Mutating a nanobody against bacterial thioredoxin

The target is a bacterial thioredoxin, from a family of small redox proteins. The site is a patch where two helices lie beside a loop and an exposed strand, and the binder is a 112-residue nanobody. A computer model predicts every structure and judges every change in binding here, so nothing is measured.

Target sequence: MMQAISETDFDEMLHRSEGLVLVDFWADWCGPCSSVGPVLEELAPSYEGQVDFYKVDADKNQQLMRAFGVKSIPTVLLLKPREGGADVVGQLVGSSPMPTYRALIERALNPPPTLMQRFLGLFGSRS

Starting binder: EVQLVESGGGLVQAGGSLRLSCVASGIDISKRTMAWYRQPPGNERDWVATIFRKSPFYADSVKGRFTVSRDNAKNTLYLQMNSLEPEDTATYYCWDWKYDIWGQGTLVTVSS

The predicted pose of the binder on its target:
């Protein structure tokens, strides 16, 4: 099932991650949060080895919420580790159906070409 | 008394670069969670980047262009901004999690 993480574990978790990291910010009192967890748990096996799924208890980890500009729950963040840190490459505020979470992940795994990538593609052998 | 003072803003052409500084006093910034936010004219403050302990994190809109860092000896948080776009025009604020305090801000204007 989804592993819980906290402020104390977050840096080590990020250091160990080789793929994308999905973080679900939740709390027991949050009614809509109860529908997000099961959706993500159902989705996670499809991305084993590509995306690590975690949950963060918002009541116990308010510093982490503020550090990422998370103002309300449920919120899902998608992180892409990079040298020296990570980028937040996706965010969904509020509960959403599974296709919306899947689309968020798929866009991050297969991003649209950047302007530079399109430029290089025009110069490269297309034929 | 804890204070954060931003500097380094100004007018710059699109494609240019600026480095913002946030000098802290009354606190030691080492290992603290600190962030940069920005407020475009007429809009709310938006998250830009955070340094969480030793790990920097960036909003999607600035990834690959902005770098947050700190110099513990100077007690200063930096935001290096490259490949600036007109949409980056805003007042930039430094924020400290523990005391929930903000600096006064430094204005960045990116002309097209």
């Amino acid at each position: 099932m989804m592993q819980a993480i906290s402020e104390t574990d977050f840096d080590e978790m990020l250091h160990r991650s080789e793929g994308l990291v999905l973080v679900d910010f939740w709390a027991d009192w949050c009614g809509p949060c109860s529908s997000v967890g099961p959706v993500l748990e159902e989705l996670a096996p499809s991305y084993e080895g590509q995306v690590d799924f975690y949950k963060v208890d918002a009541d116990k980890n308010q510093q982490l919420m503020r550090a990422f500009g998370v103002k309300s729950i449920p919120t899902v963040l998608l992180l892409k580790p990079r040298e020296g840190g990570a980028d937040v490459v996706g965010q969904l505020v509020g509960s959403s159906p599974m296709p919306t979470y899947r689309a968020l992940i798929e866009r991050a795994l297969n991003p649209p070409p950047t302007l530079m990538q399109r430029f290089l593609g025009l110069f490269g052998s297309r034929s | 008394e804890v204070q954060l003072v931003e500097s380094g803003g100004g007018l710059v052409q699109a494609g240019g670069s600026l480095r913002l500084s946030c000098v802290a006093s009354g606190i030691d910034i080492s290992k603290r969670t600190m962030a940069w936010y920005r407020q475009p004219p007429g809009n709310e403050r938006d998250w830009v980047a955070t340094i969480f302990r030793k790990s920097p994190f960036y909003a999607d809109s600035v990834k690959g262009r902005f770098t947050v860092s700190r110099d513990n000896a100077k007690n200063t948080l930096y935001l290096q901004m490259n490949s600036l776009e007109p949409e980056d025009t805003a007042t930039y604020y430094c924020w400290d999690w523990k005391y929930d305090i903000w600096g006064q801000g430094t204005l960045v204007t990116v002309s097209s």

Numbering runs sequentially along each chain, with no antibody scheme. Mutations are always in the binder, and I label target residues as such.

At the start, CDR2 covers much of the site. Binder F52 and F57 sit against a nonpolar patch of target F10, L14, L64 and F68, and S55 hydrogen bonds to target D11. The backbones of P56 and Y58 pair with target A86 and V88, like neighboring strands in a sheet. Framework W47 and CDR2's T50 both hydrogen bond to the backbone of target A67. In CDR3, W95 lies against target R66 and A67, W97 meets target Q63, and D100 forms a salt bridge with target R66. Each mutant is built on the best design so far, initially this one.

The first mutant has Y58->K and D100->G, and it is predicted to bind far more weakly than the starting design. The model cannot place it reliably, so there are no new contacts to read. Glycine cannot keep D100's salt bridge to target R66, and lysine puts a positive charge near target R82. Either could be responsible.

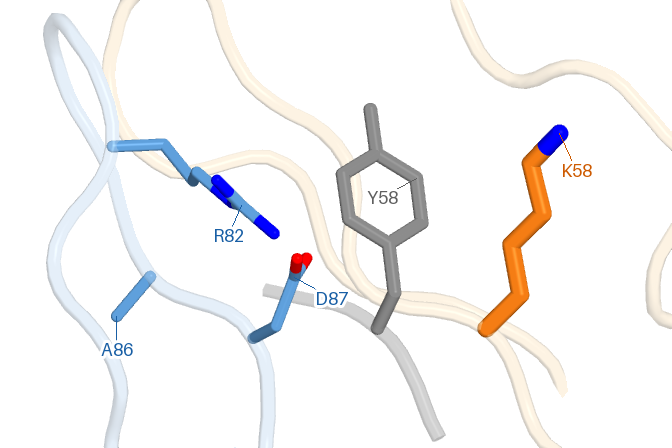
Y58->K near target R82, A86 and D87, with the old side chain in gray, the new one in orange and target residues in blue. Each close-up shows one of several predicted models, with close polar atoms joined by dashes; a bond that most other predictions lack is treated as absent in the text.

With the starting design still the baseline, F52->W and S55->A keep predicted affinity about level. The larger ring retains target F10 and reaches D11, but leaves target E7 and L64. A55 gives up the hydrogen bond to target D11 and touches target G85, while binder R53 moves against that aspartate. The gains and losses may cancel, and neither mutation is kept.

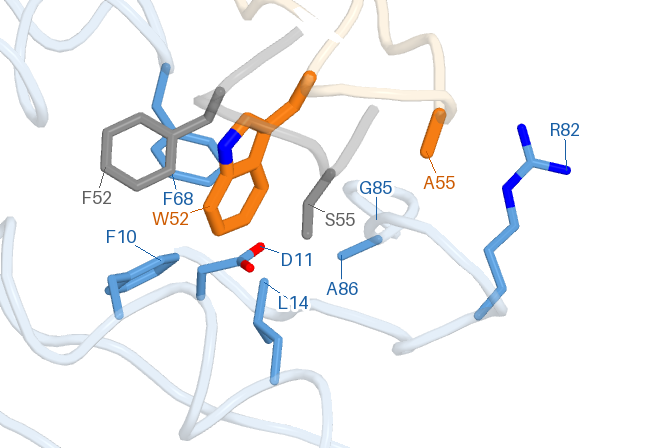
F52->W and S55->A with target F10, D11, L14 and G85.

The binder bearing F57->L and W95->E is predicted to engage the target much more tightly. In CDR2, phenylalanine spanned target F10, L14, F68 and A86, whereas leucine settles on target A67 and F68, and binder F52 gains target Q63 and A67. In CDR3, E95 trades tryptophan's packing for a salt bridge to target R66. A better nonpolar fit and charge pairing are both plausible causes, and this pair becomes the best design so far.

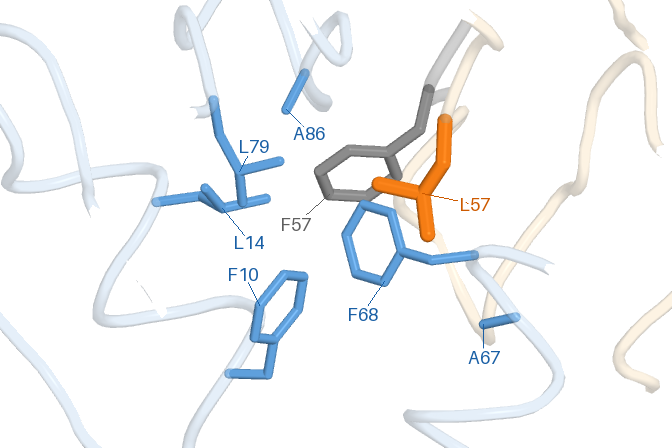
F57->L with target F10, L14, A67 and F68.

If you make P56->L and Y58->P, expected binding drops sharply, and no dependable pose emerges. Both old residues paired their backbones with the target strand, Y58 with target A86 and V88. Proline has no amide hydrogen to donate, so I suspect it breaks that pairing at 58, though this mutant cannot separate the two changes.

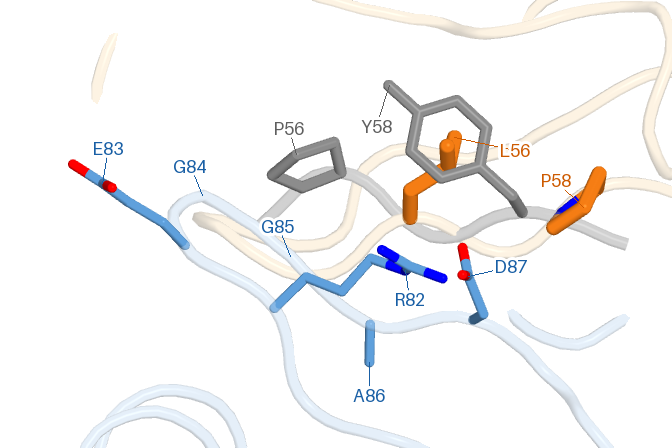
P56->L and Y58->P beside target R82 through D87.

Next come L57->P and D100->L, giving a binder predicted to bind far more weakly than the best design so far. Its position on the target is unresolved. Proline replaces the leucine on target A67 and F68 and may distort the strand pairing on either side, while leucine at 100 has no charge to offer target R66.

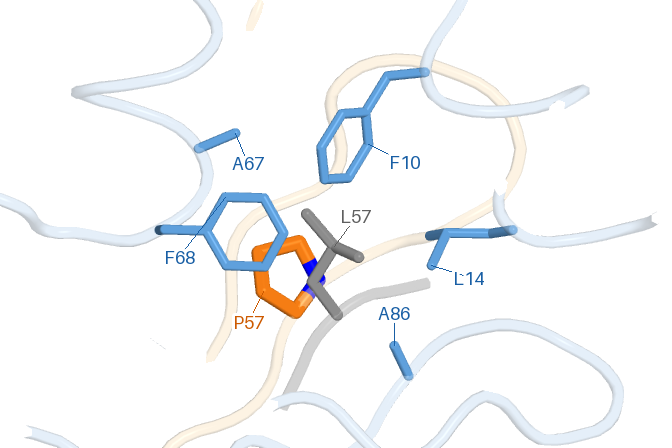
L57->P near target F10, A67 and F68.

Against the same baseline, F52->I and P56->I lower predicted affinity by a wide margin. I52 still touches target Q63 and A67 but loses the ring's reach to target E7, F10 and L64. I56 no longer rests on target G84 and G85, although its backbone bonds to target G84 and A86. The lost aromatic coverage looks the likelier cost, and a new salt bridge from binder R53 to target D11 evidently does not compensate.

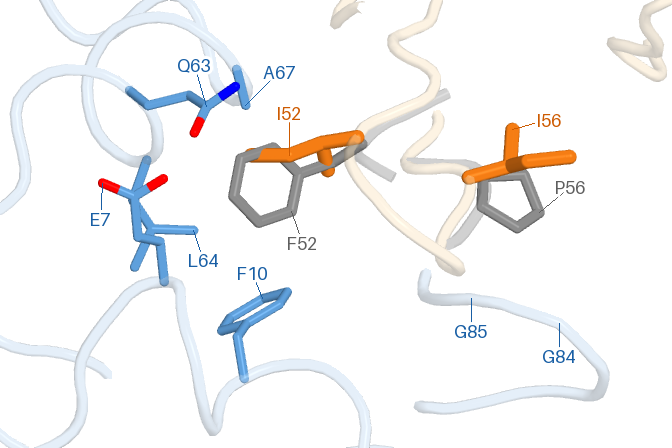
F52->I and P56->I with target E7, F10, L64, G84 and G85.

The mutant carrying S55->N and Y58->A is expected to hold the target about as tightly as the best design so far, which stays in place. Asparagine preserves serine's hydrogen bonds to target D11 and G84 and adds packing on target F10, D11 and L14. Alanine keeps the strand pairing but loses tyrosine's contact with target R82. The extra contacts at 55 may offset the missing ring.

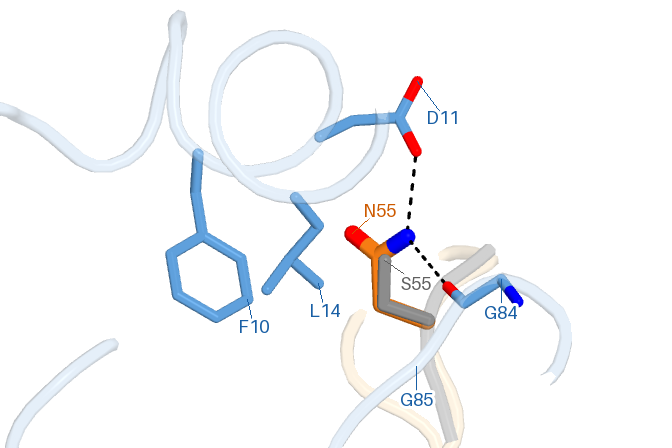
S55->N with target F10, D11, L14 and G84.

Make S55->R and L57->A, and modelled binding goes down a long way. The nanobody docks elsewhere, with R55 at target S46 and Q50 and A57 just grazing target Q50 and L109. Arginine may be too long for serine's place beside target D11, and alanine too short to cover target A67 and F68.

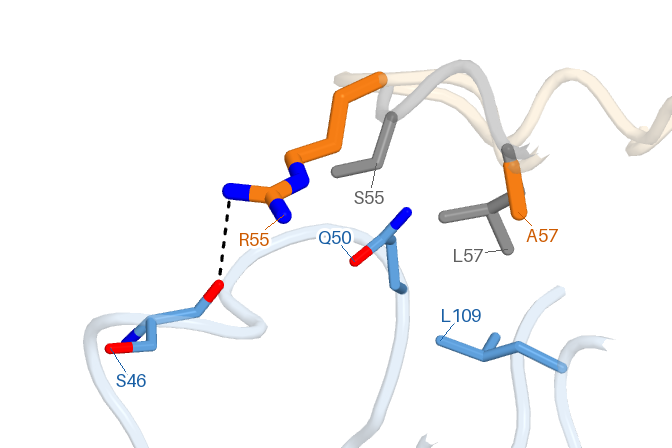
S55->R and L57->A near target S46, Q50 and L109, with the old binder overlaid on the new pose.

With R53->L and D100->N, the binder is predicted to bind much more weakly. R53 only brushed target E7 and D11, and L53 makes a backbone hydrogen bond to the latter. Asparagine has nearly the shape of aspartate but no charge, and it hardly reaches target R66. The lost salt bridge is the obvious suspect, although removing a positive charge near acidic target residues could also matter.

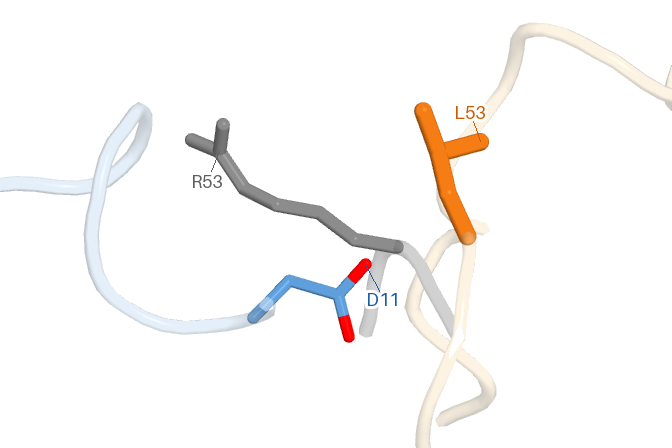
R53->L near target D11, with the old binder overlaid on the new pose.

Relative to the best design so far, L57->I and D100->G cut computed affinity steeply. Isoleucine, which branches closer to the backbone, keeps target F68 but swaps A67 for F10. G100 makes no lasting contact, so its bridge to target R66 is gone. Every mutant lacking D100 has fared badly, though always with a second mutation.

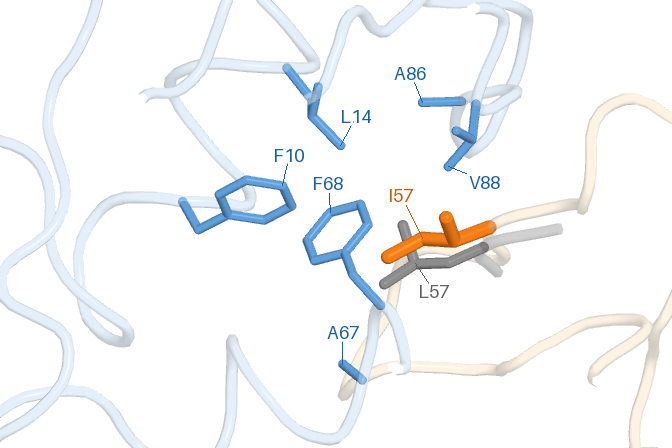
L57->I with target F10, A67 and F68.

The binder bearing Y58->W and E95->K is predicted to engage the target far less tightly. W58 keeps the strand pairing and the contact with target R82, and adds packing on target A86. K95 finds no stable partner, and both its old salt bridge and D100's bridge to target R66 disappear. Lysine probably repels that arginine, though the tryptophan may contribute too.

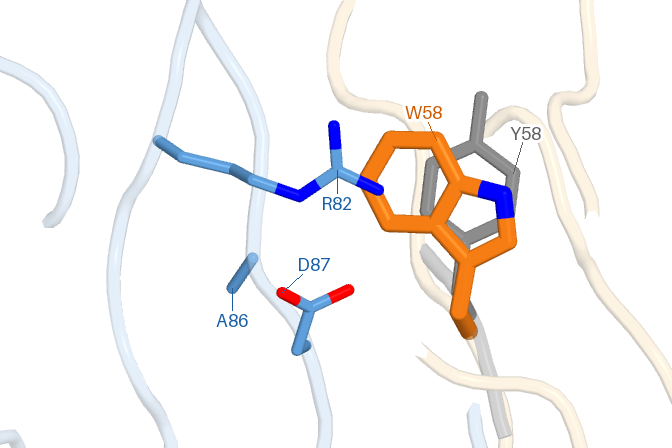
Y58->W with target R82, A86 and D87.

If you make R53->G and L57->K, predicted binding falls heavily. G53 loses even the light touch on target E7 and D11. The nanobody takes a different pose, with K57 forming a salt bridge to target E106 and resting on target L109. A charge is likely unwelcome where leucine lay against target A67 and F68.

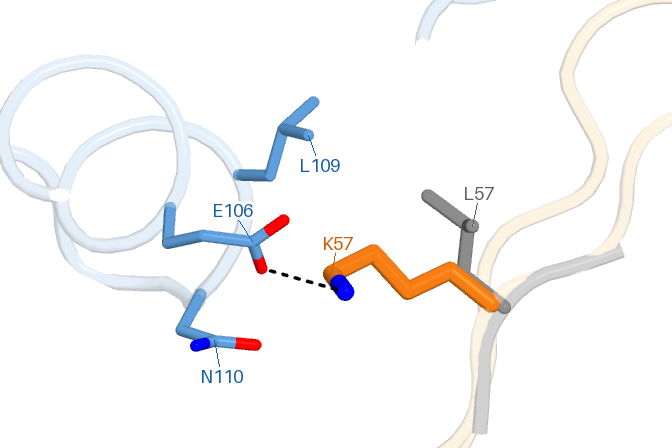
L57->K with target E106, L109 and N110, with the old binder overlaid on the new pose.

The next mutant combines P56->L and W97->Y, and it is predicted to bind more strongly. L56 gives up proline's packing on target G84 and G85, but its backbone now bonds to target G84 as well as A86, plausibly because leucine has a free amide hydrogen. Y97 leaves target Q63, stays on target R66 and A67, and adds a hydrogen bond to that arginine's backbone. Binder R53 and K54 also engage target D11. Both mutations are carried forward, and leucine's acceptance here points to Y58->P as the earlier problem.

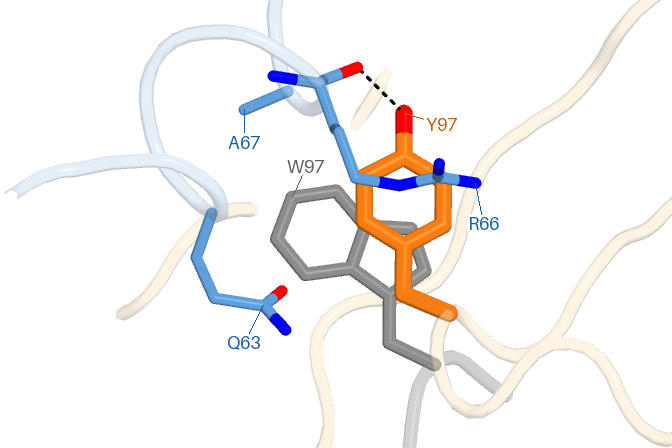
W97->Y with target Q63, R66 and A67.

From this new baseline, L57->V and Y58->I greatly lower predicted affinity. Leucine touches target F10, A67 and F68 in this background, while the shorter valine reaches only the last. I58 keeps the backbone bonds but loses target R82, and binder F52 slips off target E7, F10 and Q63. Neighboring side chains that both branch near the backbone may fit this surface poorly.

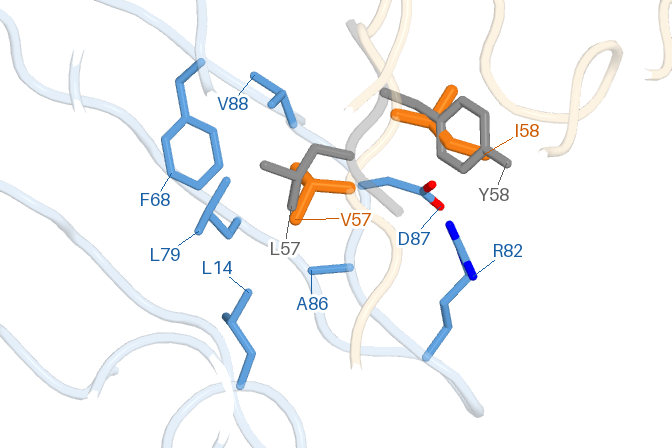
L57->V and Y58->I with target F68, R82, A86 and V88.

A binder with T50->M and L56->W is expected to hold the target much less tightly, and the model settles on no convincing pose. T50 sat against target A67 and hydrogen bonded to its backbone. Methionine is longer and lacks the hydroxyl, while tryptophan adds bulk where L56 paired with target G84 and A86. Either could crowd the interface.

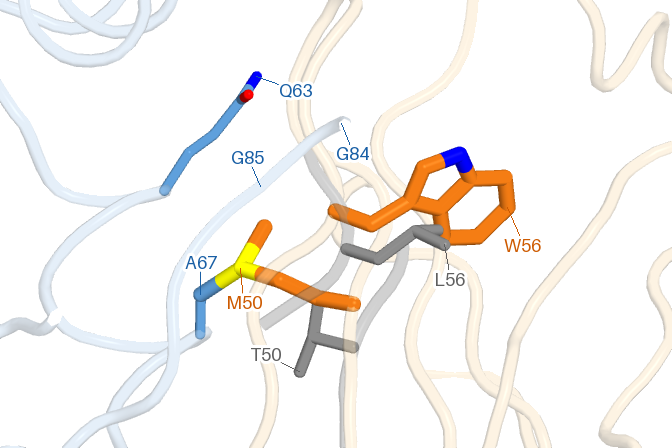
T50->M and L56->W near target Q63, A67, G84 and G85.

Make K31->D and E95->W, and predicted binding goes up. Position 31, in CDR1, has no persistent target contact before or after. W95, the original residue, replaces the salt bridge with packing on target R66, and binder T33 gains contact with target Q63. An indole suits an arginine that D100 already pairs with, but an indirect effect of D31 cannot be excluded. This becomes the best design so far, and it hints that F57->L drove the earlier gain.

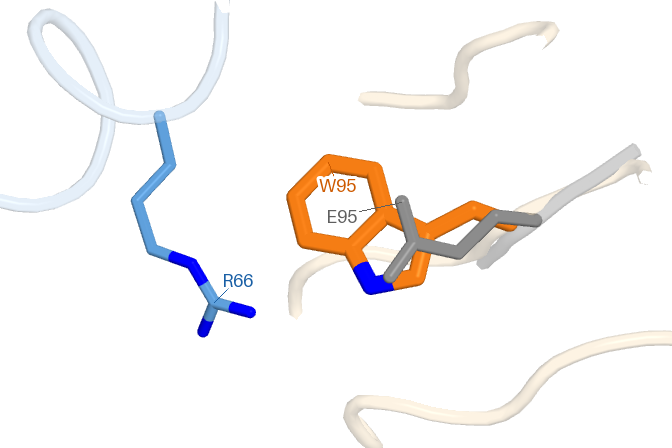
E95->W beside target R66.

With Y58->W and Y97->I, the mutant is predicted to bind far more weakly. W58 contacts the same target residues as tyrosine. I97 keeps target Q63 and R66, trades Q62 for A67 and makes a backbone hydrogen bond, but binder T33 and F52 both lose target Q63. The ring at 97 may help organize that corner, although W58 has now appeared in two poor mutants.

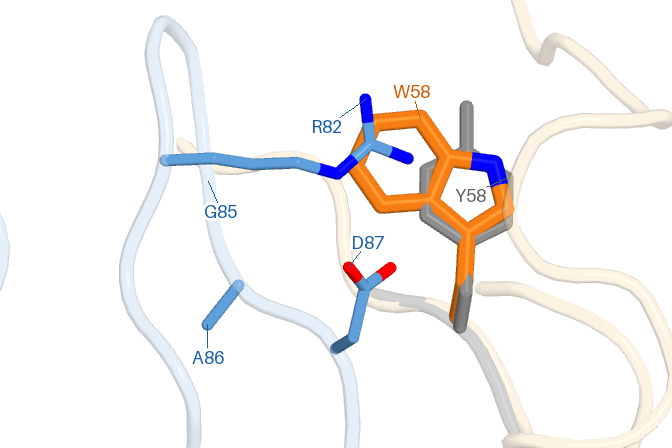
Y58->W with target R82, G85, A86 and D87.

Compared with the best design so far, L57->F and Y58->I reduce modelled affinity severely. Phenylalanine adds target F10 and L14 to leucine's contacts, so touching more does not guarantee a better prediction. I58 again loses target R82, and binder F52 comes off target A67. The larger ring may displace F52, but isoleucine is an equally good suspect.

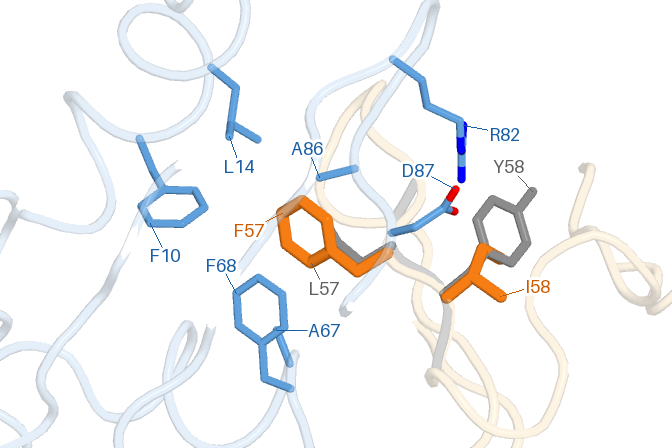
L57->F and Y58->I with target F10, L14, A67, F68 and R82.

The binder bearing L57->H and Y97->H is predicted to engage the target far less tightly. The pose shifts, taking H57 from target A67 and F68 to V88. H97 hydrogen bonds to target E7 and Q63 but gives up Q62 and R66, and binder T33 loses target Q63. Polar histidine seems a poor substitute on the nonpolar patch, though either change could move the binder.

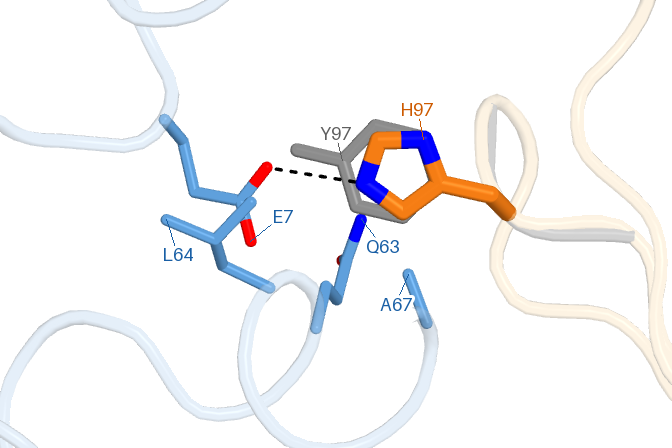
Y97->H with target E7, Q63, L64 and A67, with the old binder overlaid on the new pose.

The best design overall carries K31->D, P56->L, F57->L and W97->Y, with 95 back at tryptophan. It has a confidently modelled interface and is predicted to bind far more strongly than the start.

Final binder: EVQLVESGGGLVQAGGSLRLSCVASGIDISDRTMAWYRQPPGNERDWVATIFRKSLLYADSVKGRFTVSRDNAKNTLYLQMNSLEPEDTATYYCWDYKYDIWGQGTLVTVSS

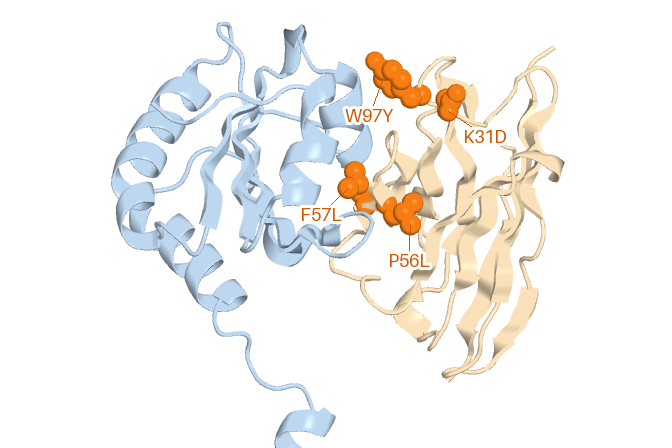
The final complex, with the target in pale blue, the binder in pale orange and side chains that differ from the start as orange spheres.

Since mutations always come in pairs, single-position preferences are inferences. The predictions favor a CDR2 whose backbone at 56 and 58 pairs with target G84, A86 and V88. Leucine suits 56, and tyrosine at 58 covers target R82, with only alanine, alongside N55, matching it. On the nonpolar patch, they favor an aromatic ring at 52 against target F10 and leucine at 57 on target A67 and F68. A small polar residue at 55 suits target D11, while W47 and T50 hold the backbone of target A67 in every improved design.

Around target R66, the predictions favor aspartate at 100, tryptophan or glutamate at 95, and tyrosine at 97. They argue against losing the charge at 100, lysine at 95, proline at 57 or 58, charged, polar or undersized residues at 57, and isoleucine or tryptophan at 58.